A cysteine, flanked by methionine, leucine and tryptophan, marks the binding site on this response regulator from Legionella longbeachae. Aspartates lie to either side of this oily helical patch, and a loop bearing proline and valine runs alongside. A 94-residue minibinder covers the site with its second and third helices. All structures and binding effects described here are computed, and none has been measured.

Target sequence: MSLQFDRKNRNSTEENIVLSKNTSFAELRILIVDDNPDIIDSLSMLLRCWDVKVQAFNNGTSALTALDEFYPHIVLLDMGIPDIDGCNVAEKIRQNLQYASIKLVALTGWNQETDRVKSKASGFNEHLAKPVDISDLCKLLNKLIIE

Starting binder: DKERIKKIIEILKSIRGGNRKEFLKDFKKIMEEVKKMKDPELRDEVLDIVIKLFNYFYEAVEKGDDNFDDEELNEIIKQIIEELKELLDKYENN

Computed backbone of the complex, before any changes:
């Protein structure tokens, strides 16, 4: 009966999500691990517009080596990286108690139930479905900073 | 900061699309101008407007698209330019 009206309203509402301004991202340190250089470049530039401190690596081994010097608050980890399973990266981070406060975010292309169970058991705090919507990323960052 | 918004509009008008690398060069120029903005509230408003371009790019890259010259991109660019011009008008009248 009111099907046409409902359809239009739902589409418009989702497009109007605005970036949160509750928490400054200045001084936040984020480490990105993704083997796609275009994603690394574009996401790093975006985060730096929010004054986030960013380091990015195209493999898990380099990212693990950098933890002592950079000591990120949040790691955004693409699960499809080539040199080491993303779950193994998370497990290695969680094996070291000095990294216990690091928030691990899995970036996944399709999130089957078995993948979520495995990633949660490996120590990931959150997941984002790819392609990543920047509004969703911003909401997640605000959530993780408060925690 | 008004001058930087005007420069962003000019960069947007010059986007030709094409391949992923050419698009990324123009995207980098836009984000460099945004980074240089000194008023954080205005910078955030500009980011909110241009974020549609990032979401388009990210989705295309994840799908493996190398062609960034379509009607969807053109409409996104038009919308961003209109919103930036409205933002400029707001701050010039205040």
């Amino acid at each position: 009966m009111s099907l046409q009206f409902d359809r239009k309203n739902r589409n418009s509402t989702e497009e109007n999500i605005v970036l949160s301004k509750n928490t400054s991202f200045a001084e936040l340190r984020i480490l990105i691990v993704d083997d796609n250089p275009d994603i690394i470049d574009s996401l790093s530039m975006l985060l730096r517009c929010w004054d986030v401190k960013v380091q990015a690596f195209n493999n898990g081994t380099s990212a693990l080596t950098a933890l002592d010097e950079f000591y990120p608050h949040i790691v955004l980890l693409d699960m499809g990286i080539p040199d080491i399973d993303g779950c193994n990266v998370a497990e290695k981070i969680r094996q070291n108690l000095q990294y216990a406060s690091i928030k691990l975010v899995a970036l996944t292309g399709w999130n089957q139930e078995t993948d979520r169970v495995k990633s949660k058991a490996s120590g990931f705090n959150e997941h984002l479905a790819k392609p990543v919507d920047i509004s969703d990323l911003c909401k997640l960052l605000n959530k993780l900073i408060i925690e | 900061d008004k001058e930087r918004i005007k420069k962003i509009i000019e960069i947007l008008k010059s986007i030709r699309g094409g391949n992923r690398k050419e698009f990324l060069k123009d995207f980098k120029k836009i984000m460099e101008e945004v980074k240089k903005m000194k008023d954080p509230e205005l910078r955030d408003e500009v980011l909110d407007i241009v974020i549609k371009l990032f979401n388009y790019f990210y989705e295309a890259v994840e799908k493996g698209d190398d062609n960034f010259d379509d009607e969807e991109l053109n409409e996104i660019i038009k919308q961003i330019i209109e919103e930036l011009k409205e933002l400029l008008d707001k701050y010039e009248n205040n």

Each step is compared with the working design, the best so far. Mutated residues belong to the binder, and the partners they touch belong to the target.

## Step 1: Positions 28, 31 and 62

Binder K28 pairs with D41 and touches M45, M31 lies against M45, L46 and C49, and E62 pairs with K130 beside P131. What do K28I, M31Q and E62K do together?

Result: A large predicted loss, with no reliable bound structure. Removing salt bridges and putting an amide on the oily patch could each contribute. The starting design stays.

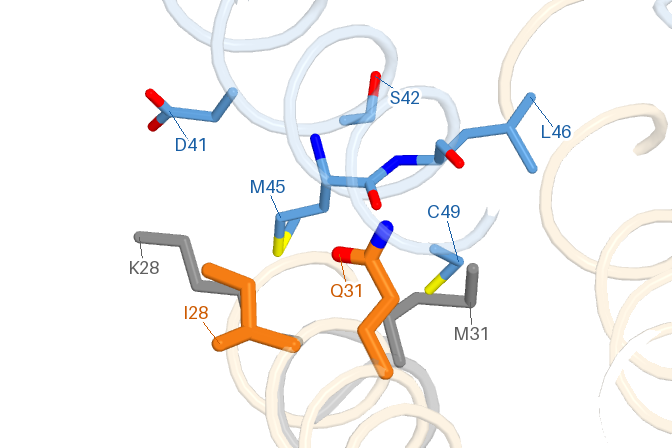
M31Q and K28I, overlaid on the earlier pose near target D41, M45, L46 and C49, with old side chains gray, new ones orange and target residues blue. These views use one predicted model apiece and draw its polar contacts as dashes; the description keeps to bonds found in a majority of the models.

## Step 2: Positions 24 and 59

L24 touches D38, and E59 rests on P131. How do lysines fare here, in L24K and E59K?

Result: Predicted binding holds about level, and neither is kept. K24 forms salt bridges with D38 and D41, while K59 still touches P131. Binder K28 loses D41, so the new pairing may partly replace an old one.

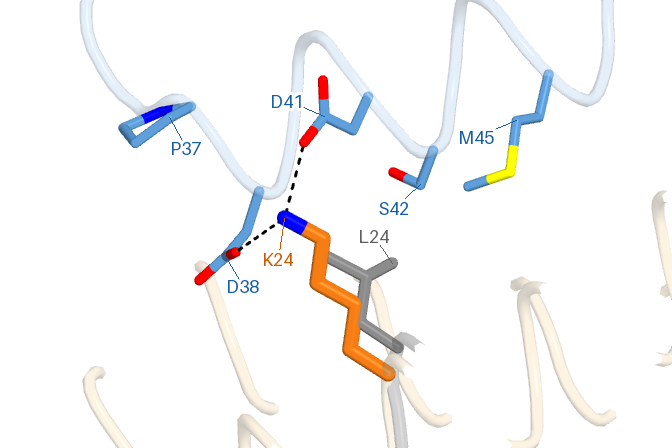
L24K near target D38, D41 and S42.

## Step 3: Positions 28 and 66

K28 meets D41 and M45, while D66, in a loop, has no lasting partner. What follows from K28R and D66K?

Result: There is no appreciable predicted change, so the working design stands. R28 keeps M45 without pairing with D41, and K66 stays clear of the target. That particular salt bridge may be dispensable.

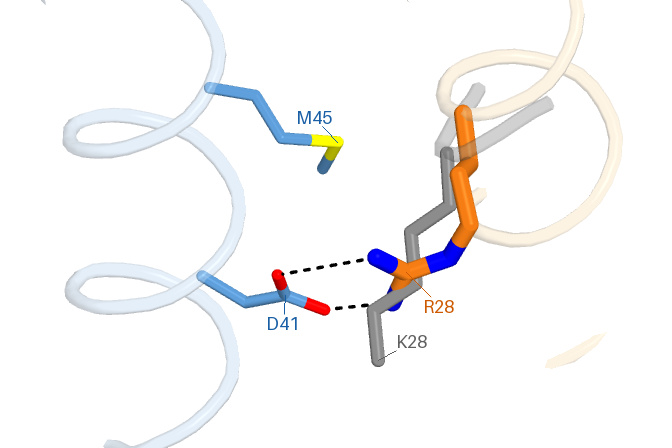
K28R beside target D41 and M45.

## Step 4: Positions 24, 57 and 61

L24 touches D38, F57 covers D38 and S42, and V61 meets I39. How does the site respond to L24A, F57W and V61T?

Result: The predicted loss is large, and the binder cannot be placed with confidence. Tryptophan may crowd the target helix while alanine and threonine offer less nonpolar surface. None is kept.

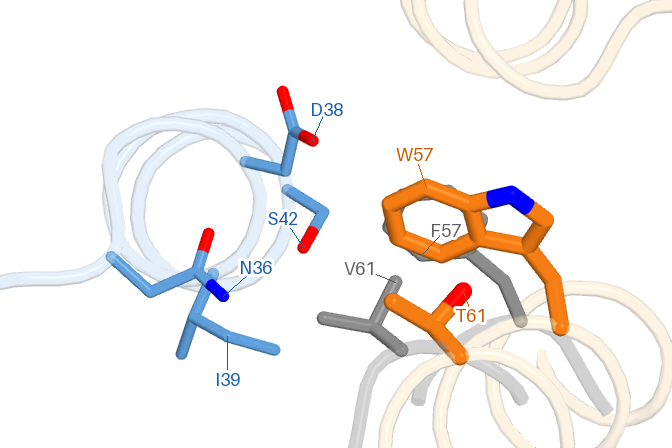
F57W and V61T, overlaid on the earlier pose near target D38, I39 and S42.

## Step 5: Positions 35 and 58

K35 pairs with D51, hydrogen-bonds to the R48 backbone and touches C49. Y58 lies against I39, P131 and V132. What comes of K35I with Y58N?

Result: The pair brings a predicted loss and is dropped. I35 touches M45 and C49, and N58 hydrogen-bonds to S42 and the V132 backbone. These bonds must compete with water, and may not repay the missing ring and salt bridge.

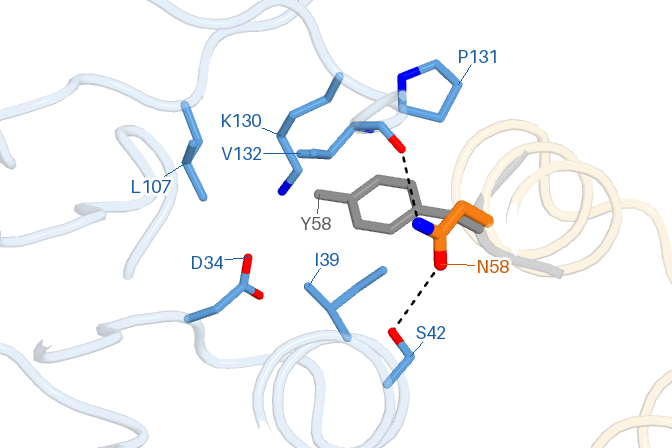
Y58N among target I39, S42, P131 and V132.

## Step 6: Positions 24, 45 and 55

L24 touches D38, and E45 has no steady partner. N55 sits against D133 and hydrogen-bonds to the I134 backbone. Where do L24Y, E45S and N55S lead?

Result: They lead to a predicted loss and are set aside. Y24 meets D41 and S42, and binder K28 loses D41. S45 remains unengaged, while S55 only brushes I134, perhaps too short to make asparagine's backbone bond.

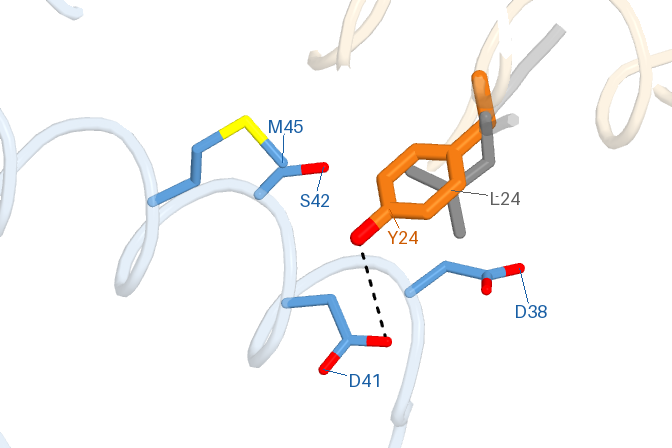
L24Y near target D38, D41 and S42.

## Step 7: Positions 27 and 59

F27 lies on S42 and M45, and E59 on P131. What is the effect of F27H and E59D?

Result: A large predicted loss leaves the working design in place. D59 keeps P131, but H27 only grazes S42 and gives up M45. Histidine may be too polar here, though the shorter acid could share the blame.

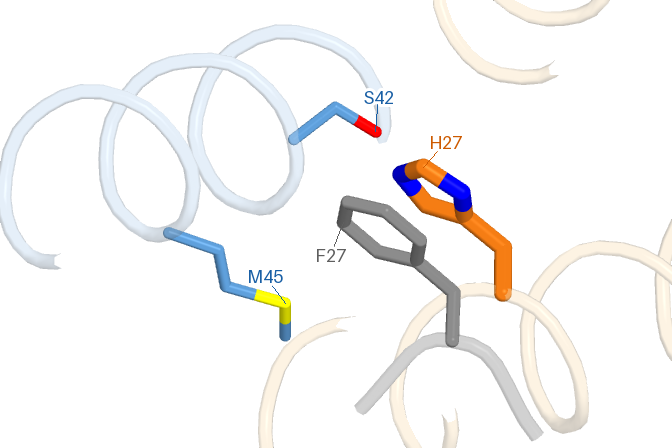
F27H beside target S42 and M45.

## Step 8: Positions 35 and 47

K35 engages R48, C49 and D51, while L47 rests against C49 and W50. What happens with aspartate at both, K35D and L47D?

Result: The predicted loss is large, no dependable complex emerges, and both are discarded. D35 would probably repel target D51, and D47 would bring a charge onto the oily patch.

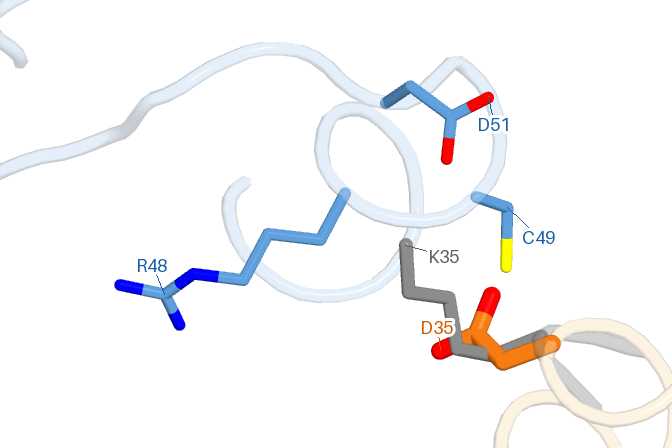
K35D, overlaid on the earlier pose near target R48, C49 and D51.

## Step 9: Positions 34 and 54

V34 touches C49, and F54 sits among S42, L43, L46 and I134. How do V34E and F54T compare?

Result: This variant is dropped after a large predicted loss, its bound position uncertain. Threonine likely leaves the phenyl ring's space unfilled, and glutamate may be costly to bury against cysteine.

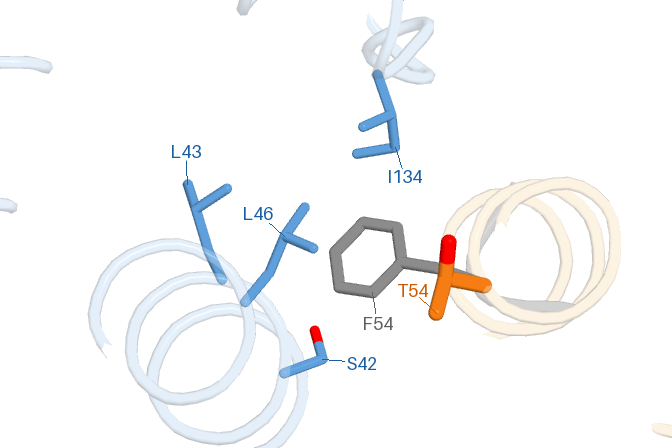
F54T among target S42, L43, L46 and I134.

## Step 10: Positions 31 and 62

M31 spans M45, L46 and C49, and E62 meets K130 and P131. What do M31F and E62A bring?

Result: A predicted loss, so neither is carried forward. F31 keeps L46 and C49 but misses M45, and A62 retains only P131. A rigid ring may follow this surface less well than methionine, and the missing K130 salt bridge may also matter.

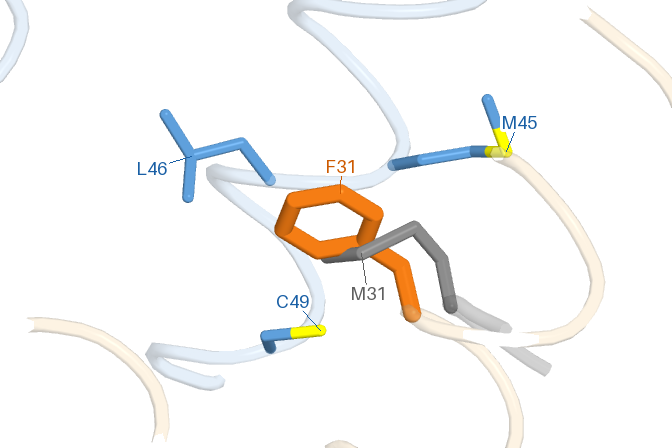
M31F against target M45, L46 and C49.

## Step 11: Positions 24, 28 and 58

L24 touches D38, K28 meets D41 and M45, and Y58 covers I39, P131 and V132. What happens when L24K, K28R and Y58L are combined?

Result: They give a predicted gain and all enter the working design. K24 pairs with D38 and D41, R28 touches M45, and L58 settles against V132 and I134. L24K and K28R each appeared in a neutral step, which suggests a role for leucine's fit to these branched side chains, though Y58L is never tested alone.

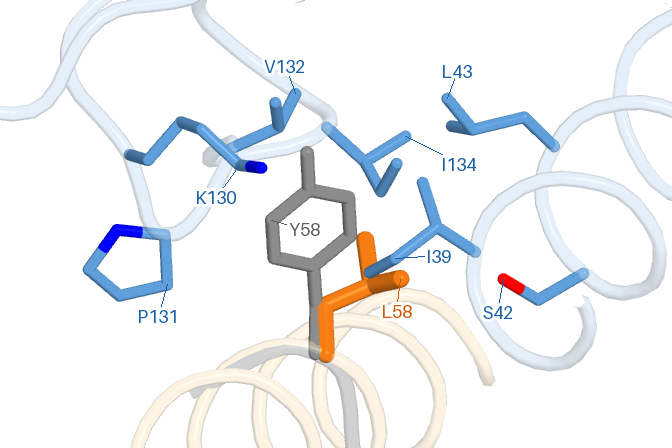
Y58L near target I39, P131, V132 and I134.

## Step 12: Positions 24, 44 and 54

K24 pairs with D38 and D41, D44 skims W50 in this model, and F54 meets S42, L46 and I134. How do K24M, D44G and F54Y fare?

Result: The predicted loss is large, and the working design stays. M24 touches D41, S42 and M45 without salt bridges, G44 has no steady partner, and Y54 keeps the same neighbors. Lost charge pairing, a helix loosened by glycine and a buried hydroxyl are all plausible causes.

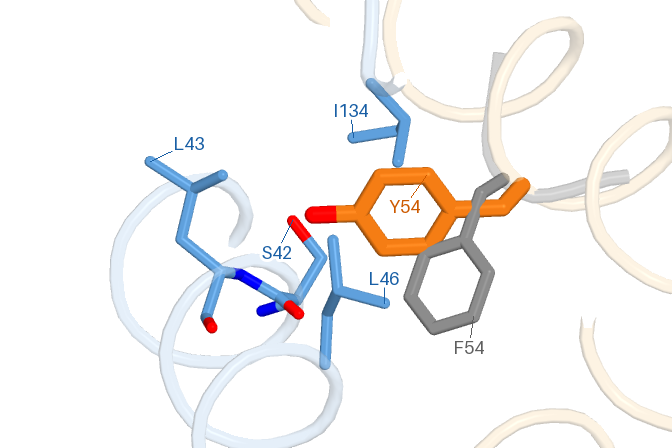
F54Y among target S42, L43, L46 and I134.

## Step 13: Positions 41, 58 and 61

Binder E41 has no lasting partner, L58 meets V132 and I134, and V61 touches D38 and I39. What follows from E41M, L58A and V61F?

Result: With a large predicted loss and no trustworthy bound arrangement, all are rejected. Alanine may leave a gap beside V132, while phenylalanine may crowd I39.

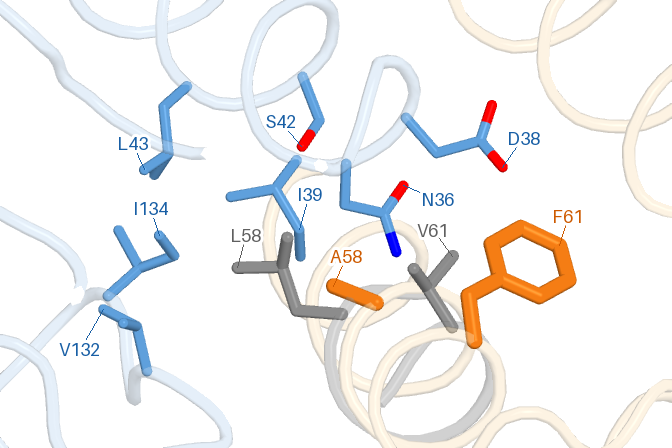
L58A and V61F, overlaid on the earlier pose near target D38, I39, V132 and I134.

## Step 14: Positions 27 and 82

F27 now touches only M45, and E82, on the fourth helix, has no steady partner. What do F27L and E82K do?

Result: A predicted gain carries both into the working design. L27 just brushes M45, and K82 stays off the target. Binder M31 regains L46 and F54 reaches M45, although E62 loses its salt bridge with K130. Leucine may let its neighbors settle closer, but a distant effect of the charge reversal remains possible.

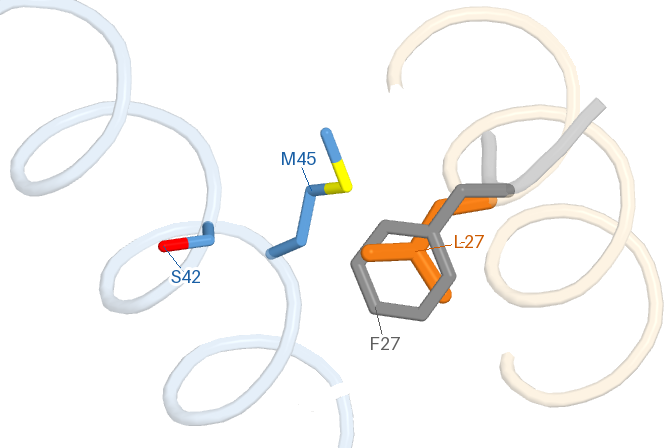
F27L beside target S42 and M45.

## Step 15: Positions 27, 47 and 59

L27 brushes M45, L47 touches C49, and E59 rests on P131. How does the interface take L27F, L47M and E59L?

Result: It suffers a large predicted loss, and none is kept. F27 only grazes M45, M47 reaches L46, C49 and W50, and L59 keeps P131. Binder E62 pairs with K130 again, while F54 loses M45. These contacts do not readily explain so large a drop.

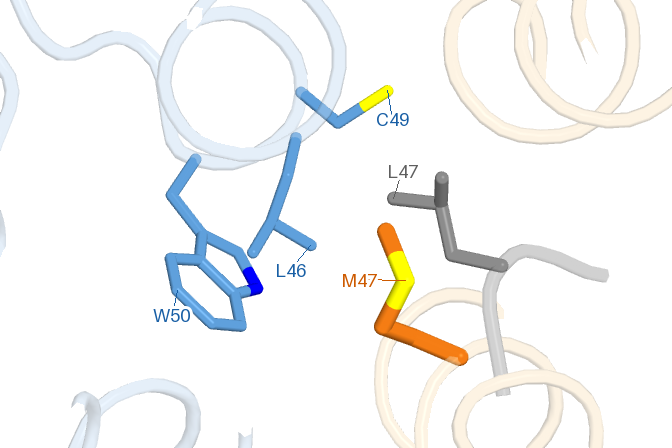
L47M against target L46, C49 and W50.

## Step 16: Positions 24, 44 and 54

K24 pairs with D38 and D41, D44 now pairs with K21, and F54 sits among S42, M45, L46 and I134. What comes of K24H, D44P and F54A?

Result: A large predicted loss leaves the working design unchanged. H24 trades salt bridges for hydrogen bonds to D41 and S42, P44 touches N22, and A54 scarcely reaches I134. The vacated ring space probably costs binding, and proline may distort the helix.

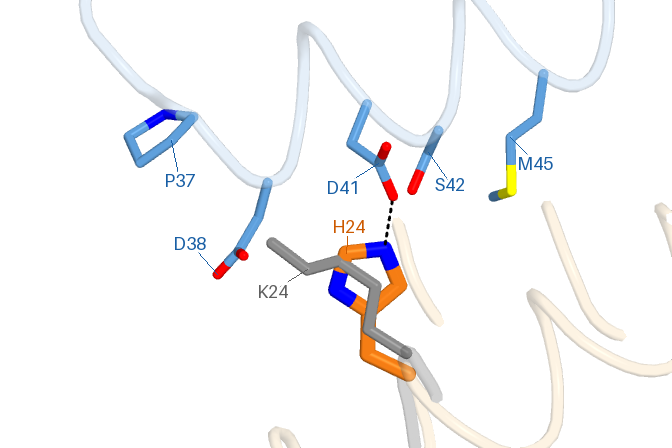
K24H near target D38, D41 and S42.

## What the target wants

The best design comes from step 14 and carries L24K, F27L, K28R, Y58L and E82K. It shows a large predicted gain over the start, with a confidently modelled interface.

Final binder: DKERIKKIIEILKSIRGGNRKEFKKDLRKIMEEVKKMKDPELRDEVLDIVIKLFNYFLEAVEKGDDNFDDEELNEIIKQIIKELKELLDKYENN

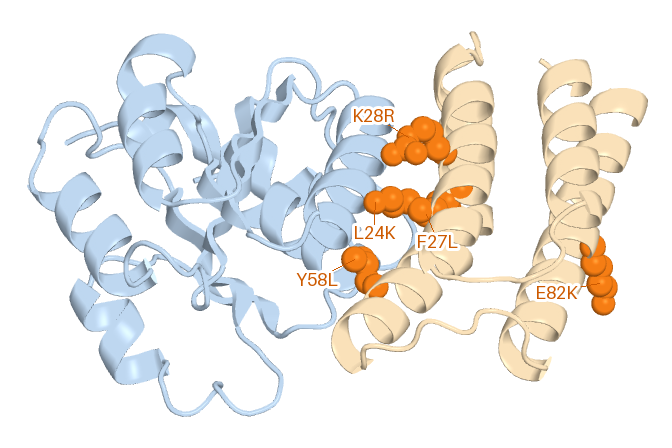
The final complex, with the target pale blue, the binder pale orange and side chains that differ from the start as orange spheres.

The predictions favor a nonpolar center with closely matched side chains. Binder F54 lies among target S42, M45, L46 and I134, while M31, V34 and L47 gather around C49. Binder I51 and L58 cover I134, and F57 and V61 lie by target D38. Leucine is favored at 27 and 58, although each arrived with other mutations.

Around the edge, the predictions favor complementary charges and a backbone hydrogen bond. Binder R20, K24 and R28 face target D38 and D41, R43 pairs with D51, D44 pairs with K21, and N55 bonds to the I134 backbone.

Since every step combines mutations, the cautions are inferences. The predictions argue against replacing F54, putting polar or acidic groups around target C49, enlarging binder positions 57 and 61, placing a small side chain at 58, and introducing glycine or proline at 44.